Substitutions in a minibinder against UbiE

The target was the bacterial ubiquinone/menaquinone biosynthesis C-methyltransferase UbiE.

Target sequence: MMRRRRTARAARFRWAFGPTRPLARAVASAAAQALFTPRADRIIDLIGLEPGKRYLDLGCGTGAYARLLAGRAGLDEPPVLADIVPGPGAVDVVVWPEQLPFADASFDCITCLYFIRRFDDDVVRGLALELSRVLAPGGAALVLEIAPVRNPALDRFHRWLTGAGCAEVDLRGWGRLAALFTGCGFGAIDLVNVGPFLVPPIPRVGVLLRHFPAAAPSERAHHRLDDAGAVGDAGNAGLQAGEDIPGDSAG

Starting binder sequence: MEEIKKLMKKLIKNPEVRKLFEKFKKEYYEKFVKKGNFDFSEEDLILLFAIYIAFVFDDDFLD

Predicted complex (target, then binder):
């Protein structure tokens, strides 16, 4: 199931604003940026975002937050901005979560922020497989979402406040979220915290998904040295053959 | 936190944004204050309004 159609609450909210809807959107965009910007450096650190990295933001909305992260990290290439619908910003590609239009191992860093709560488990599981496919060896993906609250009265308030009290939204705790990413080929799955989210604190669950780096070329170079006996002497002779270049070594 | 409050206070000076905020407060009072829960100051309600708008309008992209 694709991203769900506009919820009944969102439709009622849009109707209630009427002619002020464009202003309400501008206020919401400004508020969202102000709410999310204080944690940018933590997110950059978690996914290892730095110059030379290929970065995908899935569920990018306007793209403004991904550009903020990329700018702060000093990225050489702009982020690839993907969402299920054209946003008011510059979405580079419209995607379906279960079939991302990217080649295997195309990205070193991926963020998927506040994107999955409107998808059922089967779609999120399909997304997990695609994230594993497009994430390069040694790469990291962060999936971050609002989470249910243990206290029932507070949970009802937080769901009302975030629009999560409707049937179209499924908030997942740590166990359910981590289970969706298990068995998809990630070398490591870690629960992470990006810090508190204002007054009152809105609970968030983050899952950091990593692939192990490619096998160390030094193991291959060692085996080749044993076989050839003098491969170290002749290492310069291996001009364009990858197997002849020990320098392709430790990743 | 103070930057967010300052932004929202500026935005609420616009009369149309103020109408949106008053509707938000009315719903909050009806759902939670009448039951004796979550008695927030108006300053805190400004922050809650920012959260409410940011998350509820996320669906608007389906237009």
């Amino acid at each position: 199931m694709m991203r769900r159609r506009r919820t009944a609450r969102a439709a009622r909210f849009r109707w209630a604003f009427g002619p002020t809807r464009p202003l309400a959107r501008a206020v919401a965009s400004a508020a969202a940026q102000a709410l999310f910007t204080p944690r940018a450096d933590r997110i950059i650190d978690l996914i290892g975002l730095e110059p030379g990295k290929r970065y995908l933001d899935l569920g990018c909305g306007t793209g403004a937050y991904a550009r903020l992260l990329a700018g702060r990290a000093g990225l050489d290439e702009p982020p690839v901005l993907a969402d299920i619908v054209p946003g008011p910003g510059a979405v580079d590609v419209v995607v379906w979560p279960e079939q991302l239009p990217f080649a295997d191992a195309s990205f070193d860093c991926i963020t998927c922020l506040y994107f999955i709560r409107r998808f059922d488990d089967d779609v999120v599981r399909g997304l997990a497989l695609e994230l594993s496919r497009v994430l390069a060896p040694g790469g990291a993906a962060l999936v971050l979402e609002i989470a249910p609250v243990r206290n029932p009265a507070l949970d009802r308030f937080h769901r009302w406040l975030t629009g999560a009290g409707c049937a179209e939204v499924d908030l997942r705790g740590w166990g359910r979220l981590a289970a969706l990413f298990t068995g998809c080929g990630f070398g490591a799955i870690d629960l992470v915290n990006v810090g508190p989210f204002l007054v009152p604190p809105i609970p968030r669950v983050g899952v950091l998904l990593r692939h192990f780096p490619a096998a160390a070329p030094s193991e291959r170079a060692h085996h080749r040295l044993d076989d050839a006996g003098a491969v170290g002497d002749a290492g310069n002779a291996g001009l364009q053959a990858g197997e002849d270049i020990p320098g392709d070594s430790a990743g | 936190m103070e930057e967010i409050k300052k932004l929202m206070k500026k935005l609420i000076k616009n009369p149309e944004v103020r109408k949106l905020f008053e509707k938000f407060k009315k719903e909050y009072y009806e759902k939670f204050v009448k039951k004796g829960n979550f008695d927030f100051s108006e300053e805190d309600l400004i922050l809650l309004f920012a959260i409410y708008i940011a998350f509820v309008f996320d669906d608007d992209f389906l237009d």

Every structure and outcome described here was predicted by a model, and none was measured experimentally.

Trial 1 paired V17M with F61E, and the predicted outcome was a greatly destabilized complex. Binder V17, in helix 2, had rested against target L23 and V27, while F61, in the binder's C-terminal tail, had lain on target R25 and G61. The variant could not be placed reliably, so its contacts were unknown and neither substitution could be singled out. The starting sequence remained the working design.

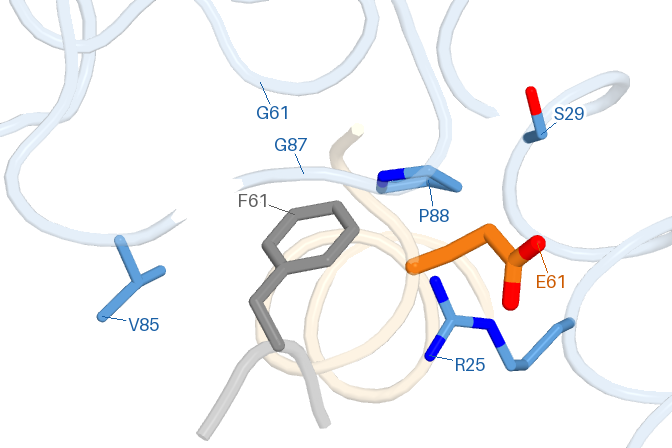
F61E overlaid on the earlier pose, with the old side chain gray, the new one orange and target residues, including R25 and G61, blue. Each close-up shows one of several predicted models, with close polar atoms joined by dashes; the text follows the consensus of the predictions, so the two can differ.

In trial 2, I51T made predicted binding stronger. Binder I51, in helix 3, had touched target L35, L161, L198 and I202. Threonine kept L161, reached target F197 and hydrogen-bonded to the backbone of target V199. A small polar side chain probably suited this spot because backbone was accessible among the hydrophobic groups. The binder shifted, losing its L20 contact with target A24 and its D58 salt bridge to target R118. I51T was carried forward.

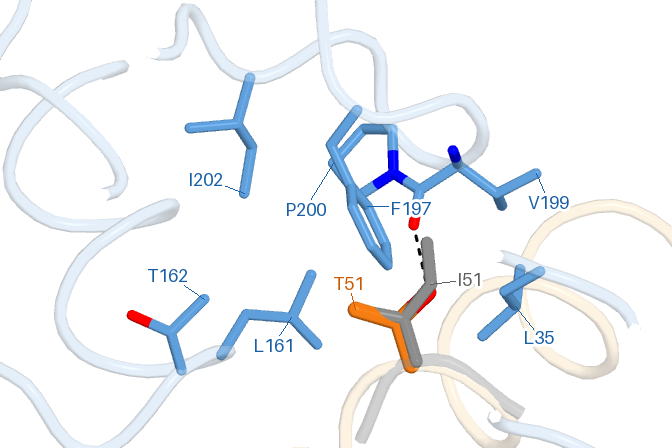
I51T with target L161, F197 and V199.

With V17M and F38L in trial 3, modelled binding weakened sharply. Binder V17 had been touching target F17, and binder F38, in the loop after helix 2, had covered target A153, L154 and F157. No dependable pose emerged. Sharing V17M with trial 1 made methionine a suspect, but it was never tested alone. Both substitutions were dropped.

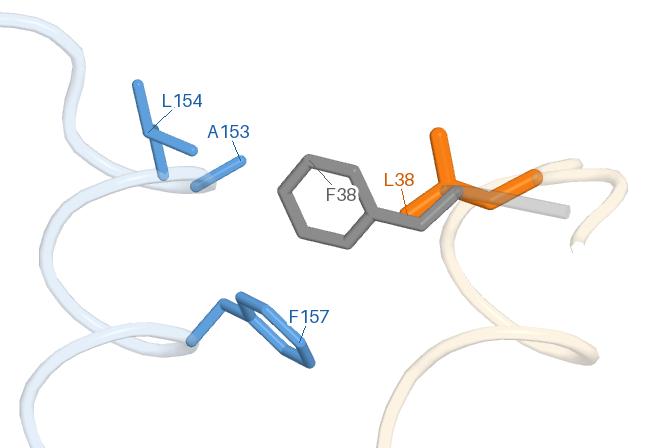
F38L overlaid on the earlier pose, near target A153, L154 and F157.

Trial 4, F57Y, was expected to weaken the complex greatly. Binder F57, just beyond helix 3, had nestled among target F13, R14, F17, A24 and R25, whereas tyrosine found no lasting contact. The binder moved, and its L7, T51 and I53 lost target A30, F197 and A28, respectively. The added hydroxyl may have been hard to accommodate in that pose. The working design kept F57.

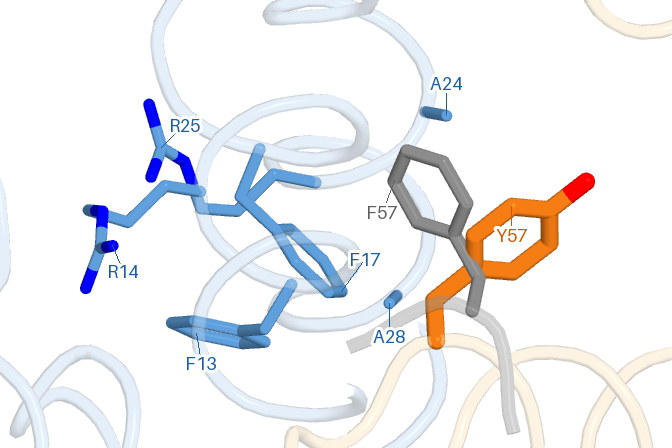
F57Y with target F13, F17, A24 and R25.

Trial 5, E27V, was expected to weaken binding. Binder E27, in helix 2, had both leaned on target W160 and hydrogen-bonded to it. Valine preserved only the packing, suggesting that the polar interaction mattered. The pose also shifted, rearranging helix 1 contacts and breaking the bond from binder T51 to the target V199 backbone. E27 stayed.

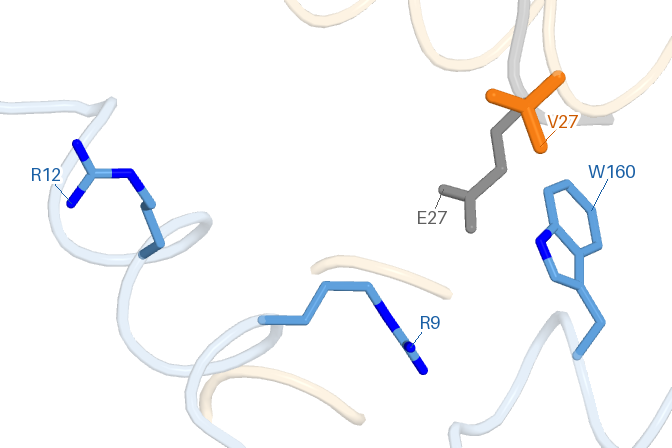
E27V with target R9, R12 and W160.

Trial 6 combined Y52F and D59Q, with a much less stable complex as the computed outcome. Binder Y52, in helix 3, had hydrogen-bonded to target R9 and touched R9, F13, W160 and L161, while binder D59, in the tail, had formed a salt bridge with target R118. The pair removed both a hydroxyl and a charge, and with no trustworthy pose, either loss could have been responsible. Neither was kept.

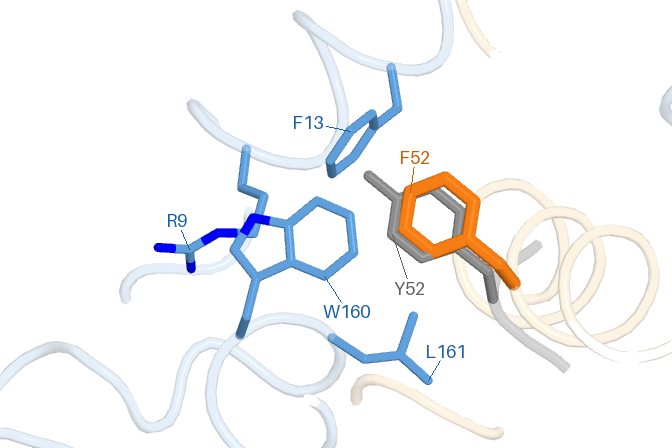
Y52F with target R9, F13, W160 and L161.

In trial 7, I4P and L62F made predicted binding far weaker, leaving the binder's placement uncertain. Binder I4, in helix 1, had sat against target A34 and L35, while L62 in the tail had no consistent partner. Proline plausibly disturbed the helix, although its effect was not isolated. The working design was unchanged.

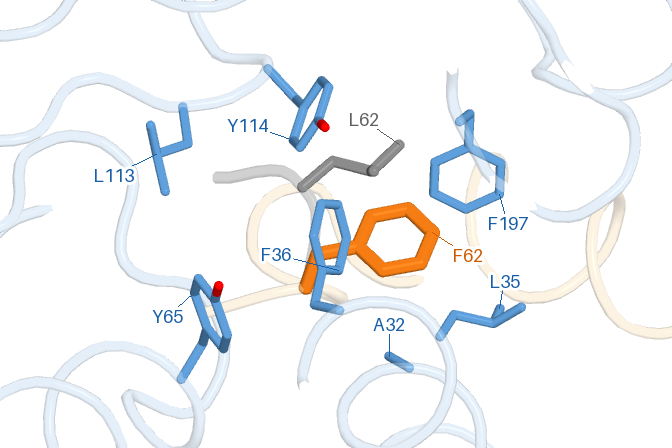
L62F overlaid on the earlier pose, near target F36, Y65 and Y114.

With V56H and D58E in trial 8, predicted binding improved. Binder V56, just past helix 3, had touched target R9 and T162. In a shifted pose, histidine hydrogen-bonded to the backbone of target W160, L161 and G163, where a helix ends and can leave polar groups available. Binder D58 had only grazed target R14, and E58 held no regular contact, so histidine seemed the likelier contributor, though this was not isolated. Both were carried forward, despite binder F24 losing target L161.

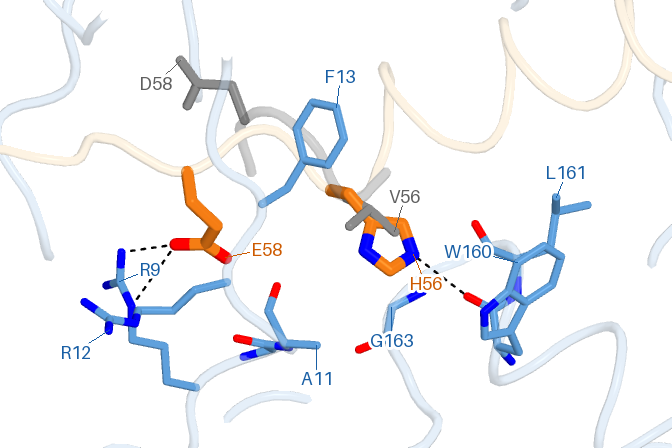
V56H and D58E with target R9, W160, L161 and G163.

Trial 9, H56F with E58N, was expected to weaken the complex. Phenylalanine gave up histidine's backbone bonds and settled against target F13, W15 and F17. Binder N58 hydrogen-bonded to the target Y114 backbone and, through its own backbone, to target R118. These gains apparently did not make up for the lost bonds at the helix end. H56 and E58 stayed.

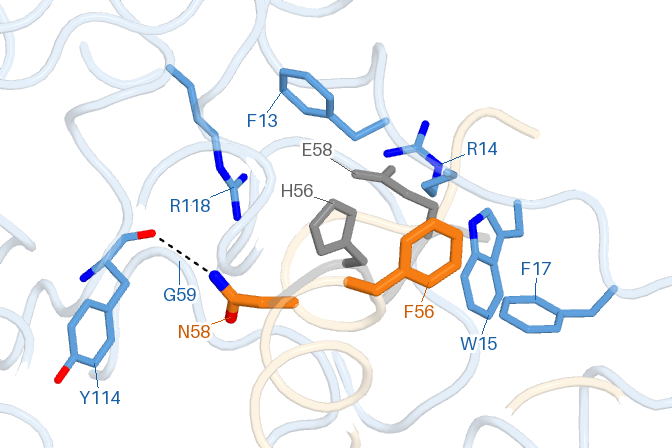
H56F and E58N with target F13, W15, F17, Y114 and R118.

Trial 10, F32R with D59N, was expected to weaken binding severely. Binder F32, in helix 2, had fitted against target R156, F157 and W160, whereas binder D59 only brushed target P19. There was no reliable pose to inspect, but replacing an aromatic ring with a positive charge beside target R156 was a plausible cost. The pair was discarded.

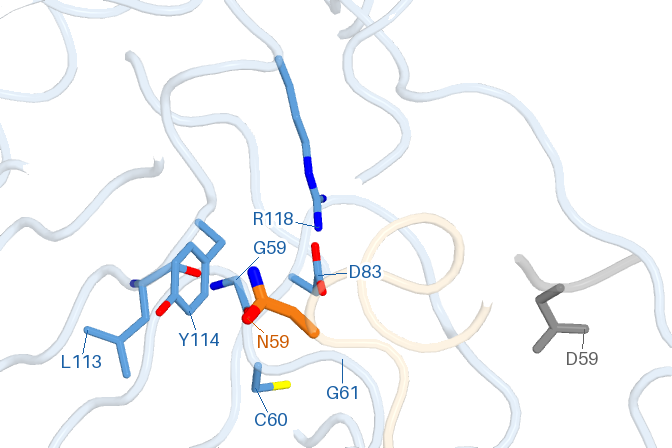
D59N overlaid on the earlier pose, near target D83, Y114 and R118.

For I4R and F55D in trial 11, the predicted outcome was a strongly destabilized complex with no settled pose. Binder F55, at the end of helix 3, had occupied a pocket formed by target F36, Y114, R117, I146, T162 and F197, and binder I4 had touched target A34 and L35. Each substitution put a charge at a largely nonpolar contact, so either could have hurt. Neither was retained.

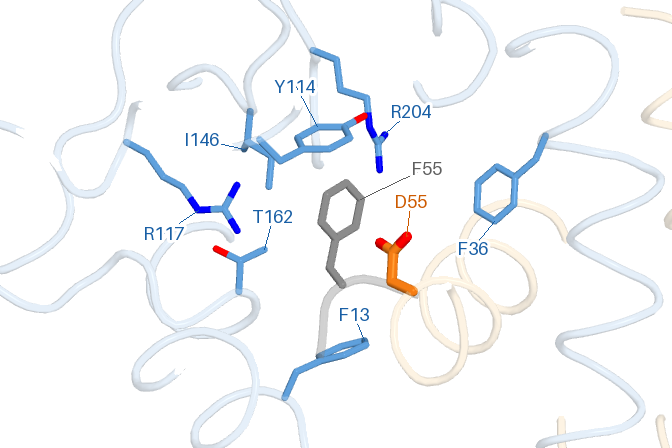
F55D with target F36, Y114, R117 and T162.

In trial 12, F55I and L62F made modelled binding much weaker. Isoleucine reached only target T162 in the pocket, and binder residue 62 merely traded a glancing contact with target R9 for one with P88. The binder shifted, gaining contacts through L11 and L20 but losing others through I4, L7 and T51. A shorter, branched side chain probably could not replace the ring, although L62F may have contributed. Both were dropped.

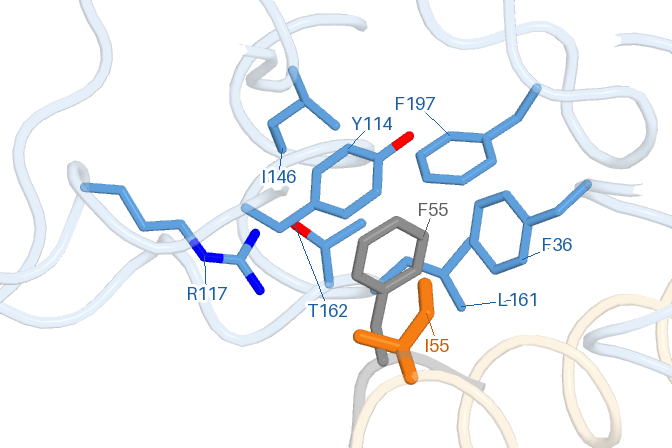
F55I with target F36, Y114, T162 and F197.

With N37L and F57Y in trial 13, computed binding improved. Binder N37, in the loop after helix 2, had scarcely reached target A153, while leucine packed against it, a good match for alanine's methyl group. Binder Y57 kept phenylalanine's contacts with target A28 and T62 but lost W15 and P88. Position 57 had changed neighbours since trial 4, which may explain why tyrosine was now tolerated, though its own effect remained unknown. Both joined the working design.

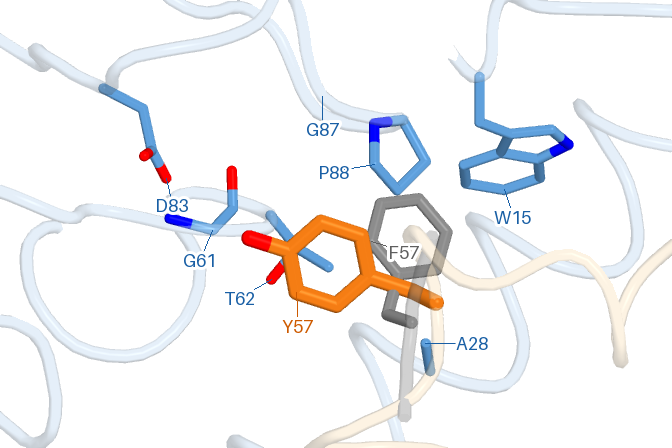
F57Y with target W15, A28, T62 and P88.

Trial 14, F32M, was expected to weaken the complex. Methionine still touched target F157 and W160 but no longer R156, and binder L37 lost target A153. A flexible chain seemed to cover this helix face less well than a broad, rigid ring, so hydrophobicity alone was probably insufficient. F32 stayed.

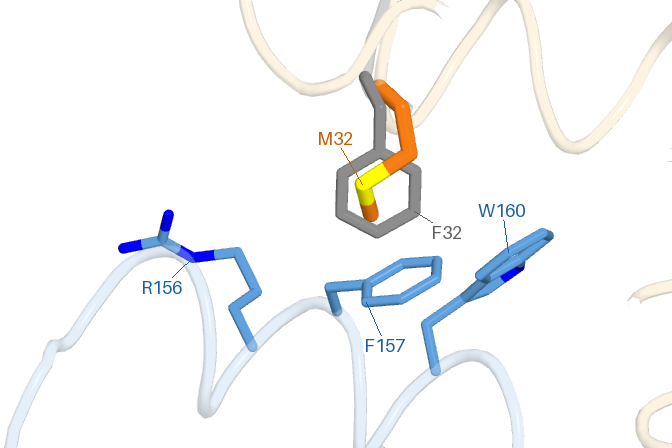
F32M with target R156, F157 and W160.

Trial 15, L7W with D59W, was expected to weaken binding greatly. In binder helix 1, W7 touched target A30 just as leucine had, and binder residue 59 went from skimming target W15 to lying against R118. Binder V17 lost target V27 and binder Y57 lost target T62, while binder F55 gained target I146. These modest changes did not explain so large a decline. Neither tryptophan was kept.

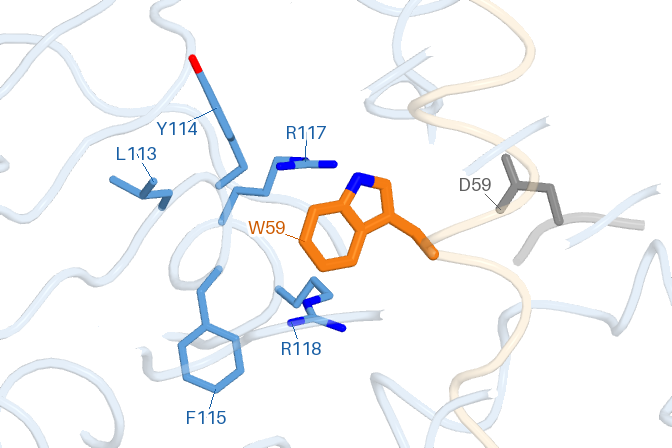
D59W near target Y114, R117 and R118, with the old binder overlaid on the new pose.

In trial 16, D60G left the predicted stability of the complex about the same. Neither aspartate nor glycine at this tail position engaged the target consistently, which fitted the neutral result, although binder F55 lost touch with target F36. The working design kept D60.

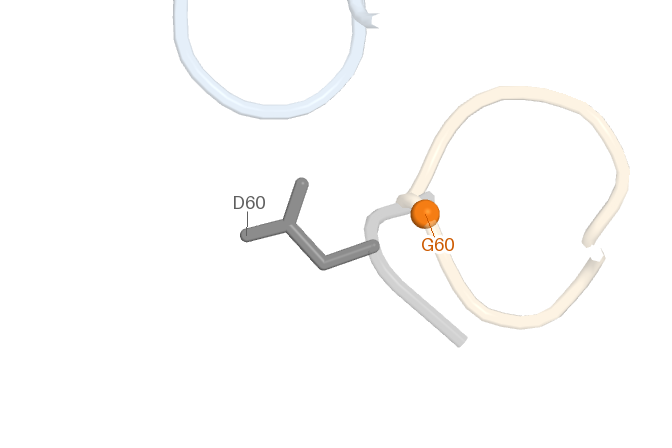
D60G, with no target residue close enough to be drawn.

In trial 17, L37Y and F38I made predicted binding weaker. Binder Y37 kept target A153 and added a hydrogen bond to target R156, but I38 lost the hold that phenylalanine had on target A153, L154 and F157. That loss probably outweighed the new bond, and the pair was not adopted.

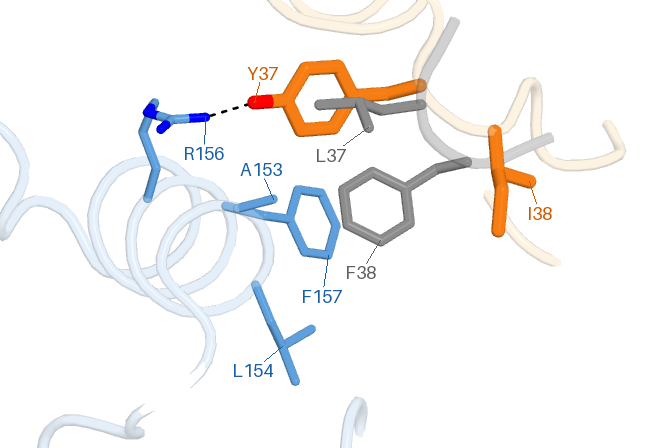
L37Y and F38I with target A153, L154, R156 and F157.

With I53W and F55D in trial 18, modelled binding weakened drastically and no credible pose remained. Binder I53, in helix 3, had sat against target V27 and A28, where tryptophan may have been too bulky. Aspartate again removed the binder's ring from the pocket around target F36, Y114 and F197. The two effects could not be separated, and both substitutions were rejected.

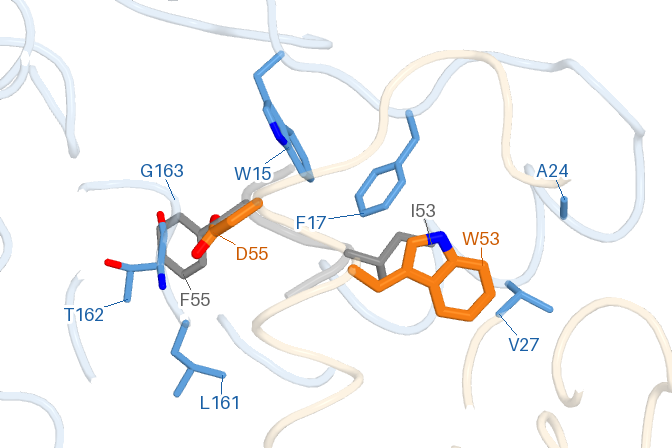
I53W and F55D with target A24, V27, L161 and T162.

The best design was the working design from trial 13, carrying N37L, I51T, V56H, F57Y and D58E. It was predicted to bind far better than the start, with a confidently modelled interface.

Final binder sequence: MEEIKKLMKKLIKNPEVRKLFEKFKKEYYEKFVKKGLFDFSEEDLILLFATYIAFHYEDDFLD

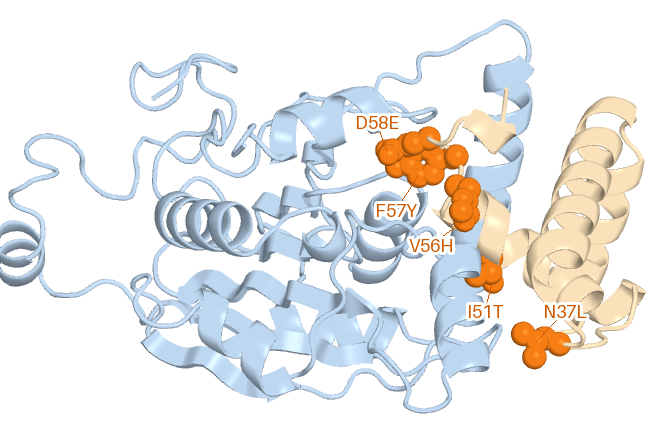
The whole final complex, with the target pale blue, the binder pale orange and side chains that differ from the start as orange spheres.

Overall, the predictions favored aromatic rings at binder positions 32 and 38, against the target helix spanning A153 to W160, and at 55, in the pocket lined by target F36, Y114 and F197. Every variant replacing one of these phenylalanines fared worse, though only position 32 was tested alone. Binder F24, Y28, L48 and Y52 added packing around target F157, W160 and L161, while aliphatic I4, L7, V17 and I53 lined the target helix from L23 to L35.

Polar side chains were favored at particular hydrogen-bonding sites: binder T51 at the target V199 backbone, binder E27 at target W160 and, on the evidence of paired substitutions, binder H56 at the backbone around target G163. Binder L37 and Y57 were favored together, but tyrosine alone had been costly in an earlier pose. The predictions argued against variants that put charge or proline at hydrophobic contacts, or that enlarged binder positions 7, 17 or 53, although each of those changes came with a second substitution.